User: The target is an Arf-GAP domain-containing protein from Mucorales: MSDYKQLLLEIQKRPGNRLCFDCSAPNPQWASVSYGIFICLNCSGVHRSFGVHVSFVRSISMDKWLDDQIKKMDFGGNEKAKEFFEAQPDYSSNMTPSQKYHSRFATAYRQKLNAQATENETKQRPITRQTSTPKEHNEEEDFFTATIRSLQG

The starting minibinder is: SMKEEVARRAIEEMEEGIEKMKKKKDKEAREVVEEGEKVVENLKKGPPENLLDFLIMFQYYRVYLREGDDKQAKAYLKLMLKEVKKSLQ

Structure prediction before any mutation:
Amino acid sequence: MSDYKQLLLEIQKRPGNRLCFDCSAPNPQWASVSYGIFICLNCSGVHRSFGVHVSFVRSISMDKWLDDQIKKMDFGGNEKAKEFFEAQPDYSSNMTPSQKYHSRFATAYRQKLNAQATENETKQRPITRQTSTPKEHNEEEDFFTATIRSLQG
Amino acid sequence: SMKEEVARRAIEEMEEGIEKMKKKKDKEAREVVEEGEKVVENLKKGPPENLLDFLIMFQYYRVYLREGDDKQAKAYLKLMLKEVKKSLQ
């Protein structure tokens, strides 16, 4: 437990990570694992309202962190996310958080970051879904996620 | 209706998860079971009024339960319970 806290503090020393990604508030204490970004308390509430499929929020100090979540913060960071988003032809600095994080480029960034974190993964988190076949966690959207998407769209 | 279908499927998944949690003996697992049973009991009386808010909280509950973070799973069950109780007048 304390090992991940030390790792997160080291990651947070990197350029851009000491300011909230969305509003620049200093010393963010929350993160969106989905984008590898550090965010303040207020922005973390906005991200939670999008649902876990769009943005998965954790507290740096109060939540338990898993190895793959640390890897996403390590491969990501505020600076890389900013560079990716600002390079997109349909990005605008005037986008609302809802527009930004429901965009196609936000989805692409989540998928890119997740792929980077799993490429270096040599150990499997024991998710005991003892179903007959791994229909794969990858492509098929479950009922609840699809319903949220429908209600938000 | 969509609200009724969501409630039915949430009850099914929650009852399955509660049964698995009953096999654990620690205090936090017991508290998750107790809070989960309250949510199920109220869902059986009627679906949540604000379906989107309920689903967002339910998805966080599902993630934390899967990860074994019983403290946070219980916290989201409490939020879900408040939401379901709003619809029971």

Where do they meet?

Advisor: Binder helices 1 and 3 cover a hydrophobic helical stretch of the target, including F143, F144, T147, I148 and L151. Helix 3 continues across target V52 and F56, while a binder loop and helix 4 approach target R48, R58 and D63. All structures and binding changes here are computed predictions, not measurements.

User: Binder R9 rests on target F143 and F144. Binder Y60 lies against target R48, V52 and F56 and hydrogen-bonds to the backbone of S55 and V57. What do R9Y and Y60M do together?

Advisor: Predicted binding is weaker, with no reliable pose. Methionine cannot replace the tyrosine's hydroxyl, a possible cause, though either substitution could contribute.

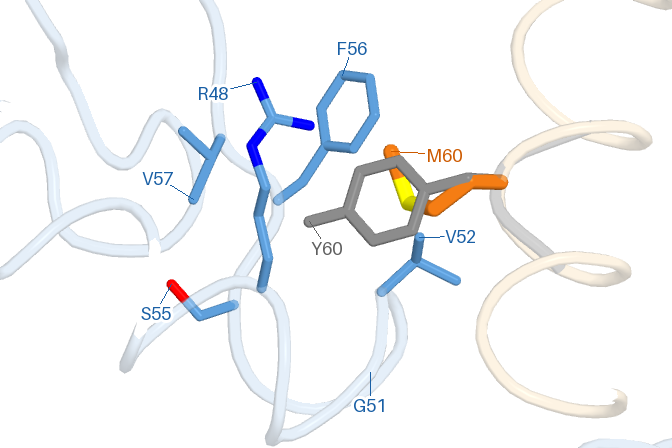
Y60M (old side chain gray, new orange) overlaid on the earlier pose, with target R48, V52, S55, F56 and V57 in blue. Dashes in these pictures mark polar contacts in a single prediction; the text goes by what most predictions agree on, which may be fewer bonds.

User: Binder M57, in helix 3, has no consistent target contact. What about M57N?

Advisor: It is predicted to boost binding, making this mutant the current lead. Asparagine makes no lasting contact either, so the interface does not explain the gain.

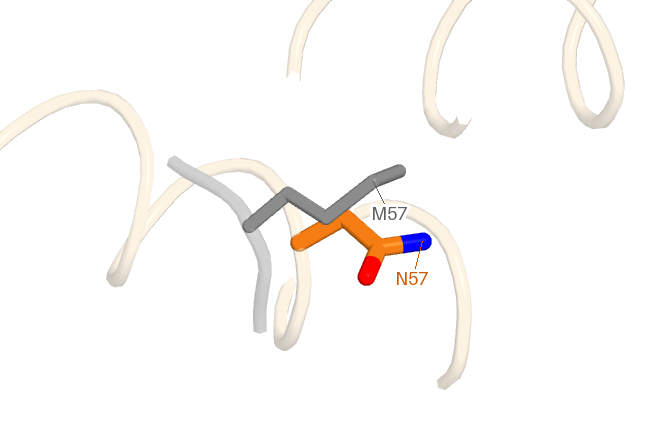
M57N, with no target residue close enough to show.

User: Binder A10 touches target F144 from helix 1. Suppose A10V comes with Y60G?

Advisor: The pair is predicted to be very damaging, and the placement becomes uncertain. Glycine removes the ring and hydroxyl and tends to destabilize helices, but valine's share is unknown.

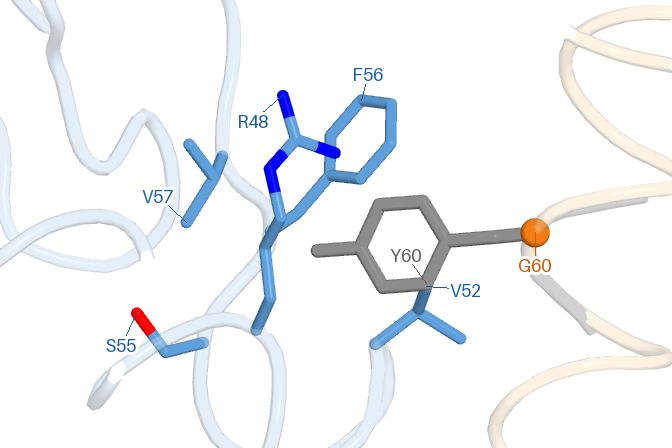
Y60G overlaid on the earlier pose, near target R48, V52, S55, F56 and V57.

User: In helix 3, binder L51 meets target L151, and binder L55 meets target F144, T147 and I148. How do L51H and L55M fare?

Advisor: Predicted binding is much weaker, without a dependable pose. A more polar histidine and a more flexible methionine may fit this greasy surface poorly, although their effects cannot be separated.

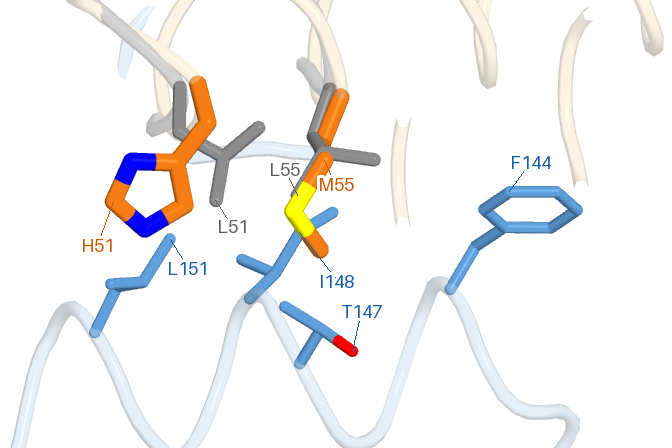
L51H and L55M overlaid on the earlier pose, near target F144, T147, I148 and L151.

User: Binder R66, in helix 3, keeps no regular contact with the target. What does R66E do?

Advisor: It is predicted to be tolerated, with about the same result. Glutamate also stays off the target, and the current lead keeps R66.

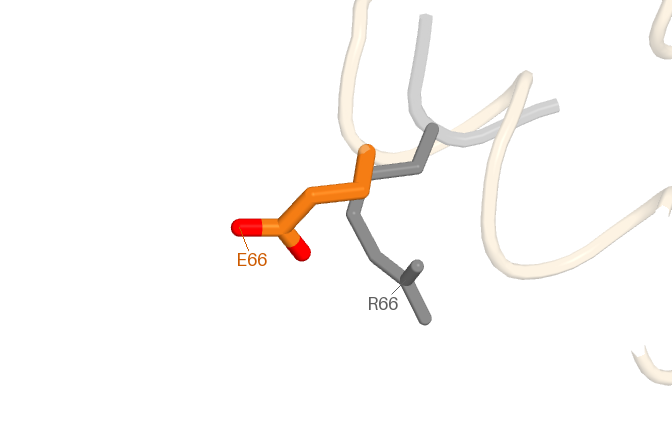
R66E, with no target residue in range.

User: Binder V63 touches target F56, and binder loop residue D69 sits near the like-charged target D63. What about V63E with D69H?

Advisor: They are expected to hurt greatly, and no trustworthy pose emerges. Putting a charge against the target's phenylalanine may cost more than any relief of repulsion, but neither substitution appears alone.

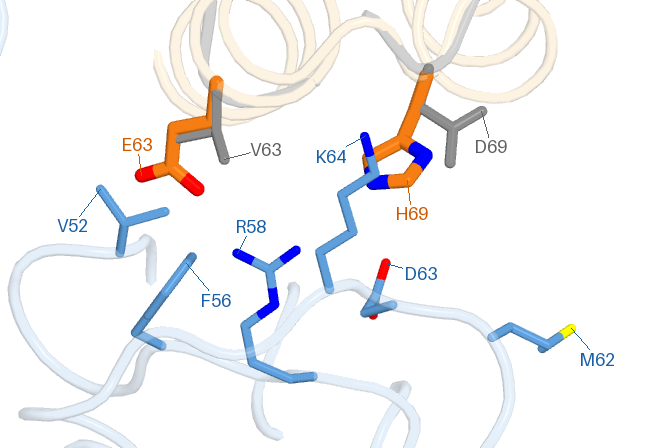
V63E and D69H overlaid on the earlier pose, near target V52, F56, R58 and D63.

User: And Y60S alone, at the binder tyrosine lying against target R48, V52 and F56?

Advisor: It is predicted to diminish binding sharply, leaving the pose unresolved. Serine has a hydroxyl, but is probably too short to reach the target backbone or fill the ring's space. Losing this tyrosine could also account for the methionine and glycine mutants.

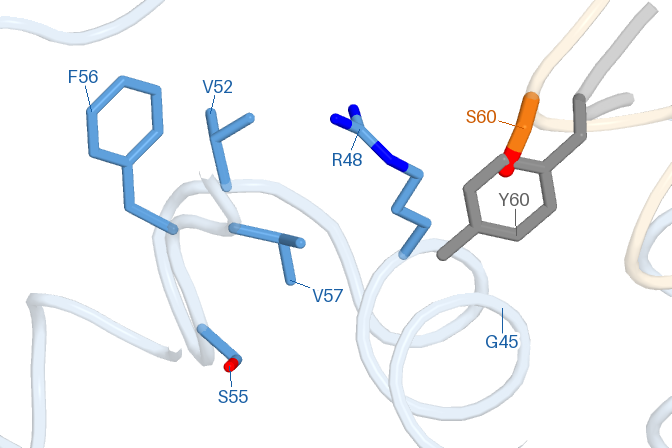
Y60S beside target R48, V52, S55, F56 and V57.

User: Binder R62 forms a salt bridge with target D142 and leans on F144. What happens with R62P?

Advisor: Predicted binding is weaker. Proline holds neither contact, and binder A10 loses target F144, although binder Q59 gains a hydrogen bond to the backbone of target V52. Proline may also distort helix 3.

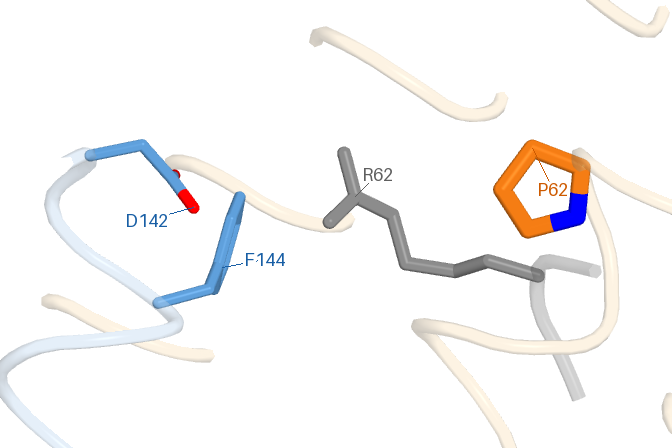
R62P beside target D142 and F144.

User: Binder Y64 only grazes target R48, R58 and D63. What if Y64I accompanies Y60L?

Advisor: That is predicted to be severely damaging, with no convincing pose. Leucine lacks both the aromatic ring and the hydroxyl, fitting the earlier results at binder position 60, though Y64I may add to the loss.

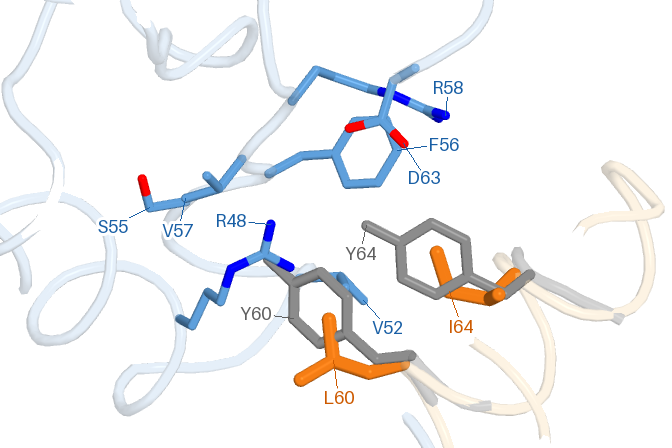
Y60L and Y64I overlaid on the earlier pose, near target R48, V52, F56, R58 and D63.

User: Binder E5 touches target F143, and binder R9 touches both F143 and F144. How about E5Q and R9P?

Advisor: They are expected to hurt. Proline still meets both rings, but glutamine only brushes target F143. Binder L52 gains target I148, while binder M2 and L55 lose target T147 and F144, respectively. A proline disturbing helix 1 is a plausible, unisolated cause.

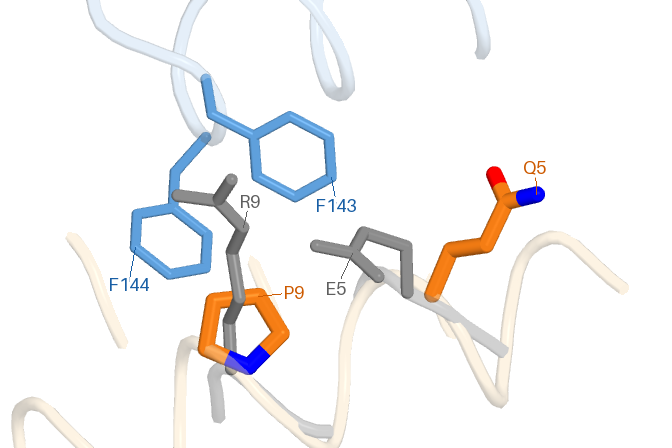
E5Q and R9P beside target F143 and F144.

User: Binder L52 lies on target L151 and Q152, and binder E67 pairs with target R58. What of L52R and E67N?

Advisor: Predicted binding is far weaker, and the binder has no well-defined placement. Charge enters a largely hydrophobic contact while a salt-bridge partner disappears, and either could be responsible.

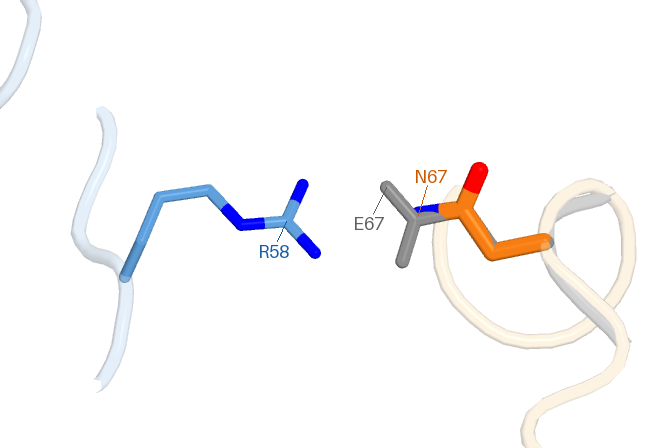
E67N overlaid on the earlier pose, near target R58.

User: What does R9H alone do to the binder's contact with target F143 and F144?

Advisor: Predicted binding is essentially unchanged. Histidine covers both rings, suggesting that this contact does not require arginine. The current lead retains R9.

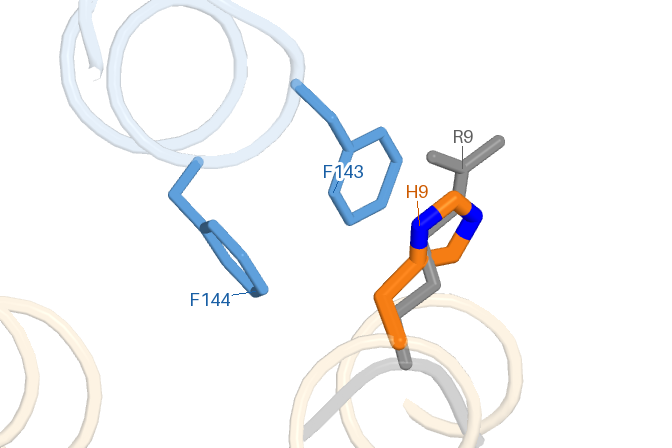
R9H beside target F143 and F144.

User: Binder I56 touches target S49 and G51, while binder L79, in helix 4, has no persistent contact. What about I56L with L79R?

Advisor: The pair is predicted to be advantageous, and both join M57N in the current lead. Leucine keeps target S49 and trades G51 for I148, while arginine finds no stable partner. Leucine's branching may reach the hydrophobic helix better, but the credit cannot be divided.

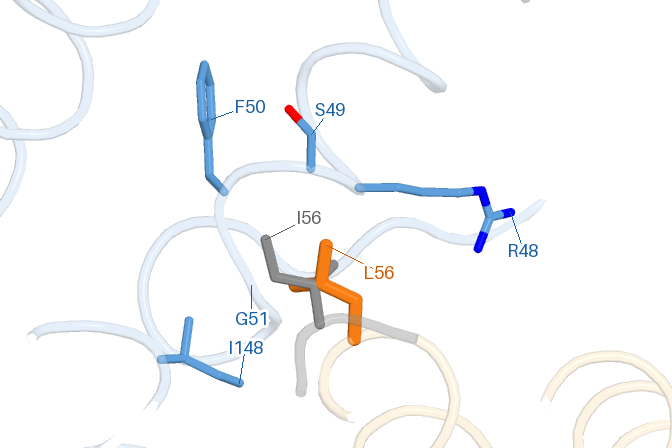
I56L beside target S49, G51 and I148.

User: Binder L56 now touches target S49 and I148, and binder R66 remains off the target. What do L56I and R66E do?

Advisor: They are predicted to diminish binding. Isoleucine keeps only target S49, glutamate makes no regular contact, and binder R79 comes near the like-charged target R48. Losing target I148 may matter, but R66E could too.

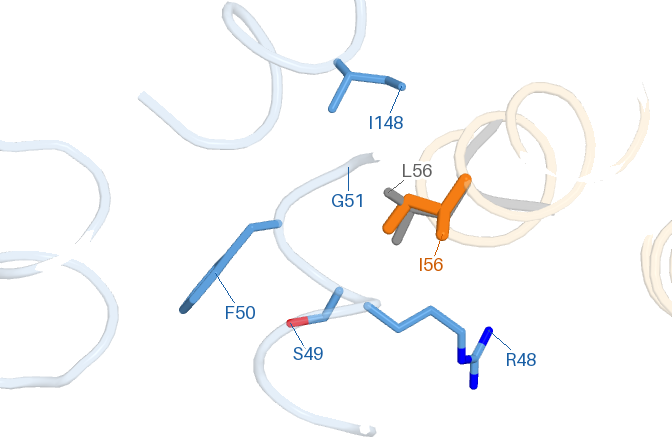
L56I beside target S49, G51 and I148.

User: And R66E by itself on the current lead, where that arginine has no target partner?

Advisor: This time it is expected to hurt. Glutamate has no partner either, so contacts offer no explanation. Its effect seems to depend on the surrounding sequence, and the previous loss cannot be pinned on L56I.

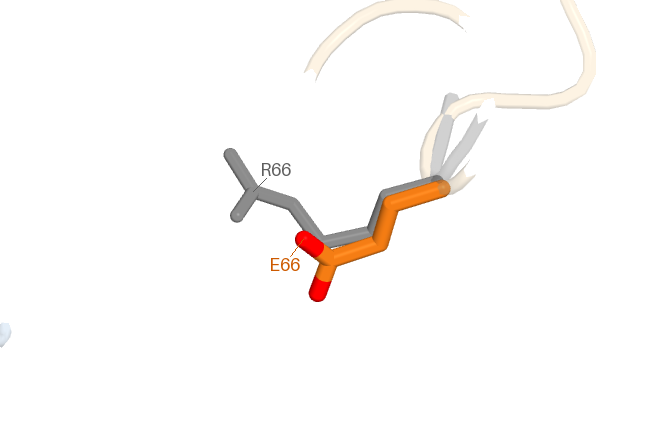
R66E, too far from the target for any of its residues to appear.

User: Binder A10 touches target F144, and binder Y76, in helix 4, hydrogen-bonds to target R48. How do A10V and Y76I fare?

Advisor: Predicted binding is stronger, and both enter the current lead. Valine stays on target F144, while isoleucine gives up the hydrogen bond. Binder V63 gains target V52, binder Y64 settles on target F56, and binder D69 forms a salt bridge with target R58. Meanwhile, binder M2, L55 and Y64 lose target T147, F144 and D63, respectively. Valine's extra bulk or the shifted fit may help, but neither substitution is isolated.

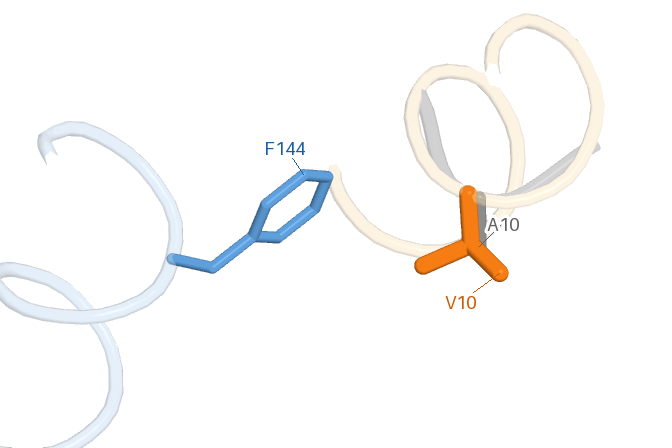
A10V beside target F144.

User: Binder L52 now contacts target I148, L151 and Q152, and binder L55 contacts target T147 and I148. What about L52D with L55I?

Advisor: They are expected to hurt badly. Aspartate retains only target L151, though isoleucine adds F144. Binder M2 regains target T147, but binder Q59, V63 and Y64 lose target I148, V52 and F56, respectively, and binder D69 nears the like-charged target D63. As with L52R, charge on this hydrophobic surface is a suspect, though both mutants carry a second substitution.

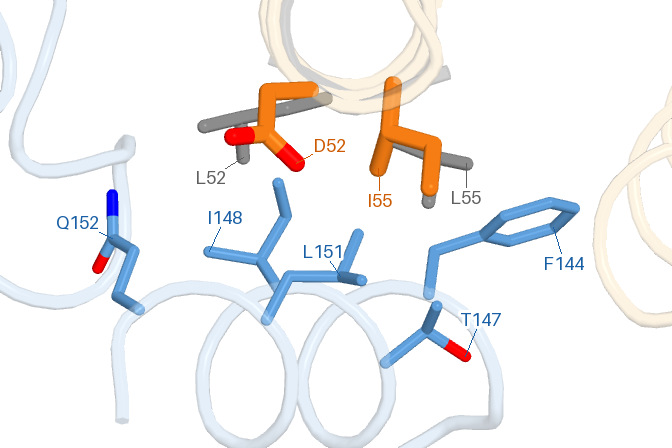
L52D and L55I beside target F144, T147, I148, L151 and Q152.

User: Which design comes out best, and what does this target want?

Advisor: The best carries A10V, I56L, M57N, Y76I and L79R, with a confidently modelled interface and much stronger predicted binding than the start: SMKEEVARRVIEEMEEGIEKMKKKKDKEAREVVEEGEKVVENLKKGPPENLLDFLLNFQYYRVYLREGDDKQAKAILKRMLKEVKKSLQ

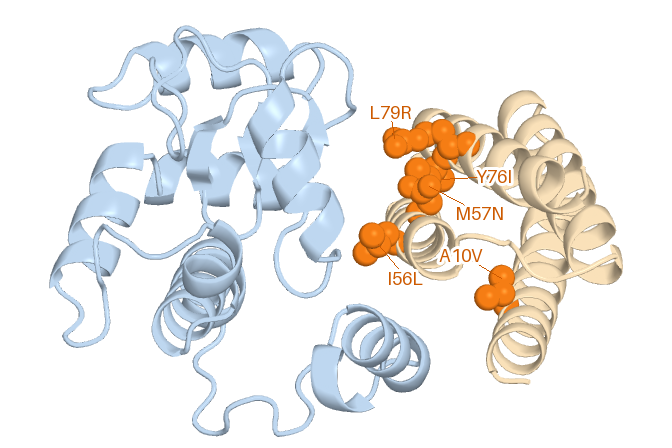
The final complex, with the target pale blue, the binder pale orange and side chains that differ from the start as orange spheres.

The predictions favor tyrosine at binder position 60, its ring against target R48, V52 and F56 and its hydroxyl within reach of the backbone. They also favor hydrophobic side chains along the target's F143 to L151 stretch, with binder V10, F58 and leucines at 51, 52, 55 and 56, plus binder V63 and Y64 over target F56. Several of these preferences rest on paired substitutions or modelled contacts alone.

Polar partners complete the predicted fit: binder Q59 hydrogen-bonds to target T145, binder Q72 to target D63, and acidic binder E67 and D69 pair with target R58. Binder position 9 accepts arginine or histidine. The predictions argue against replacing binder Y60, putting proline in the contact helices, reversing the charge of binder R66 in this background and, more tentatively, placing charge at binder positions 52 or 63.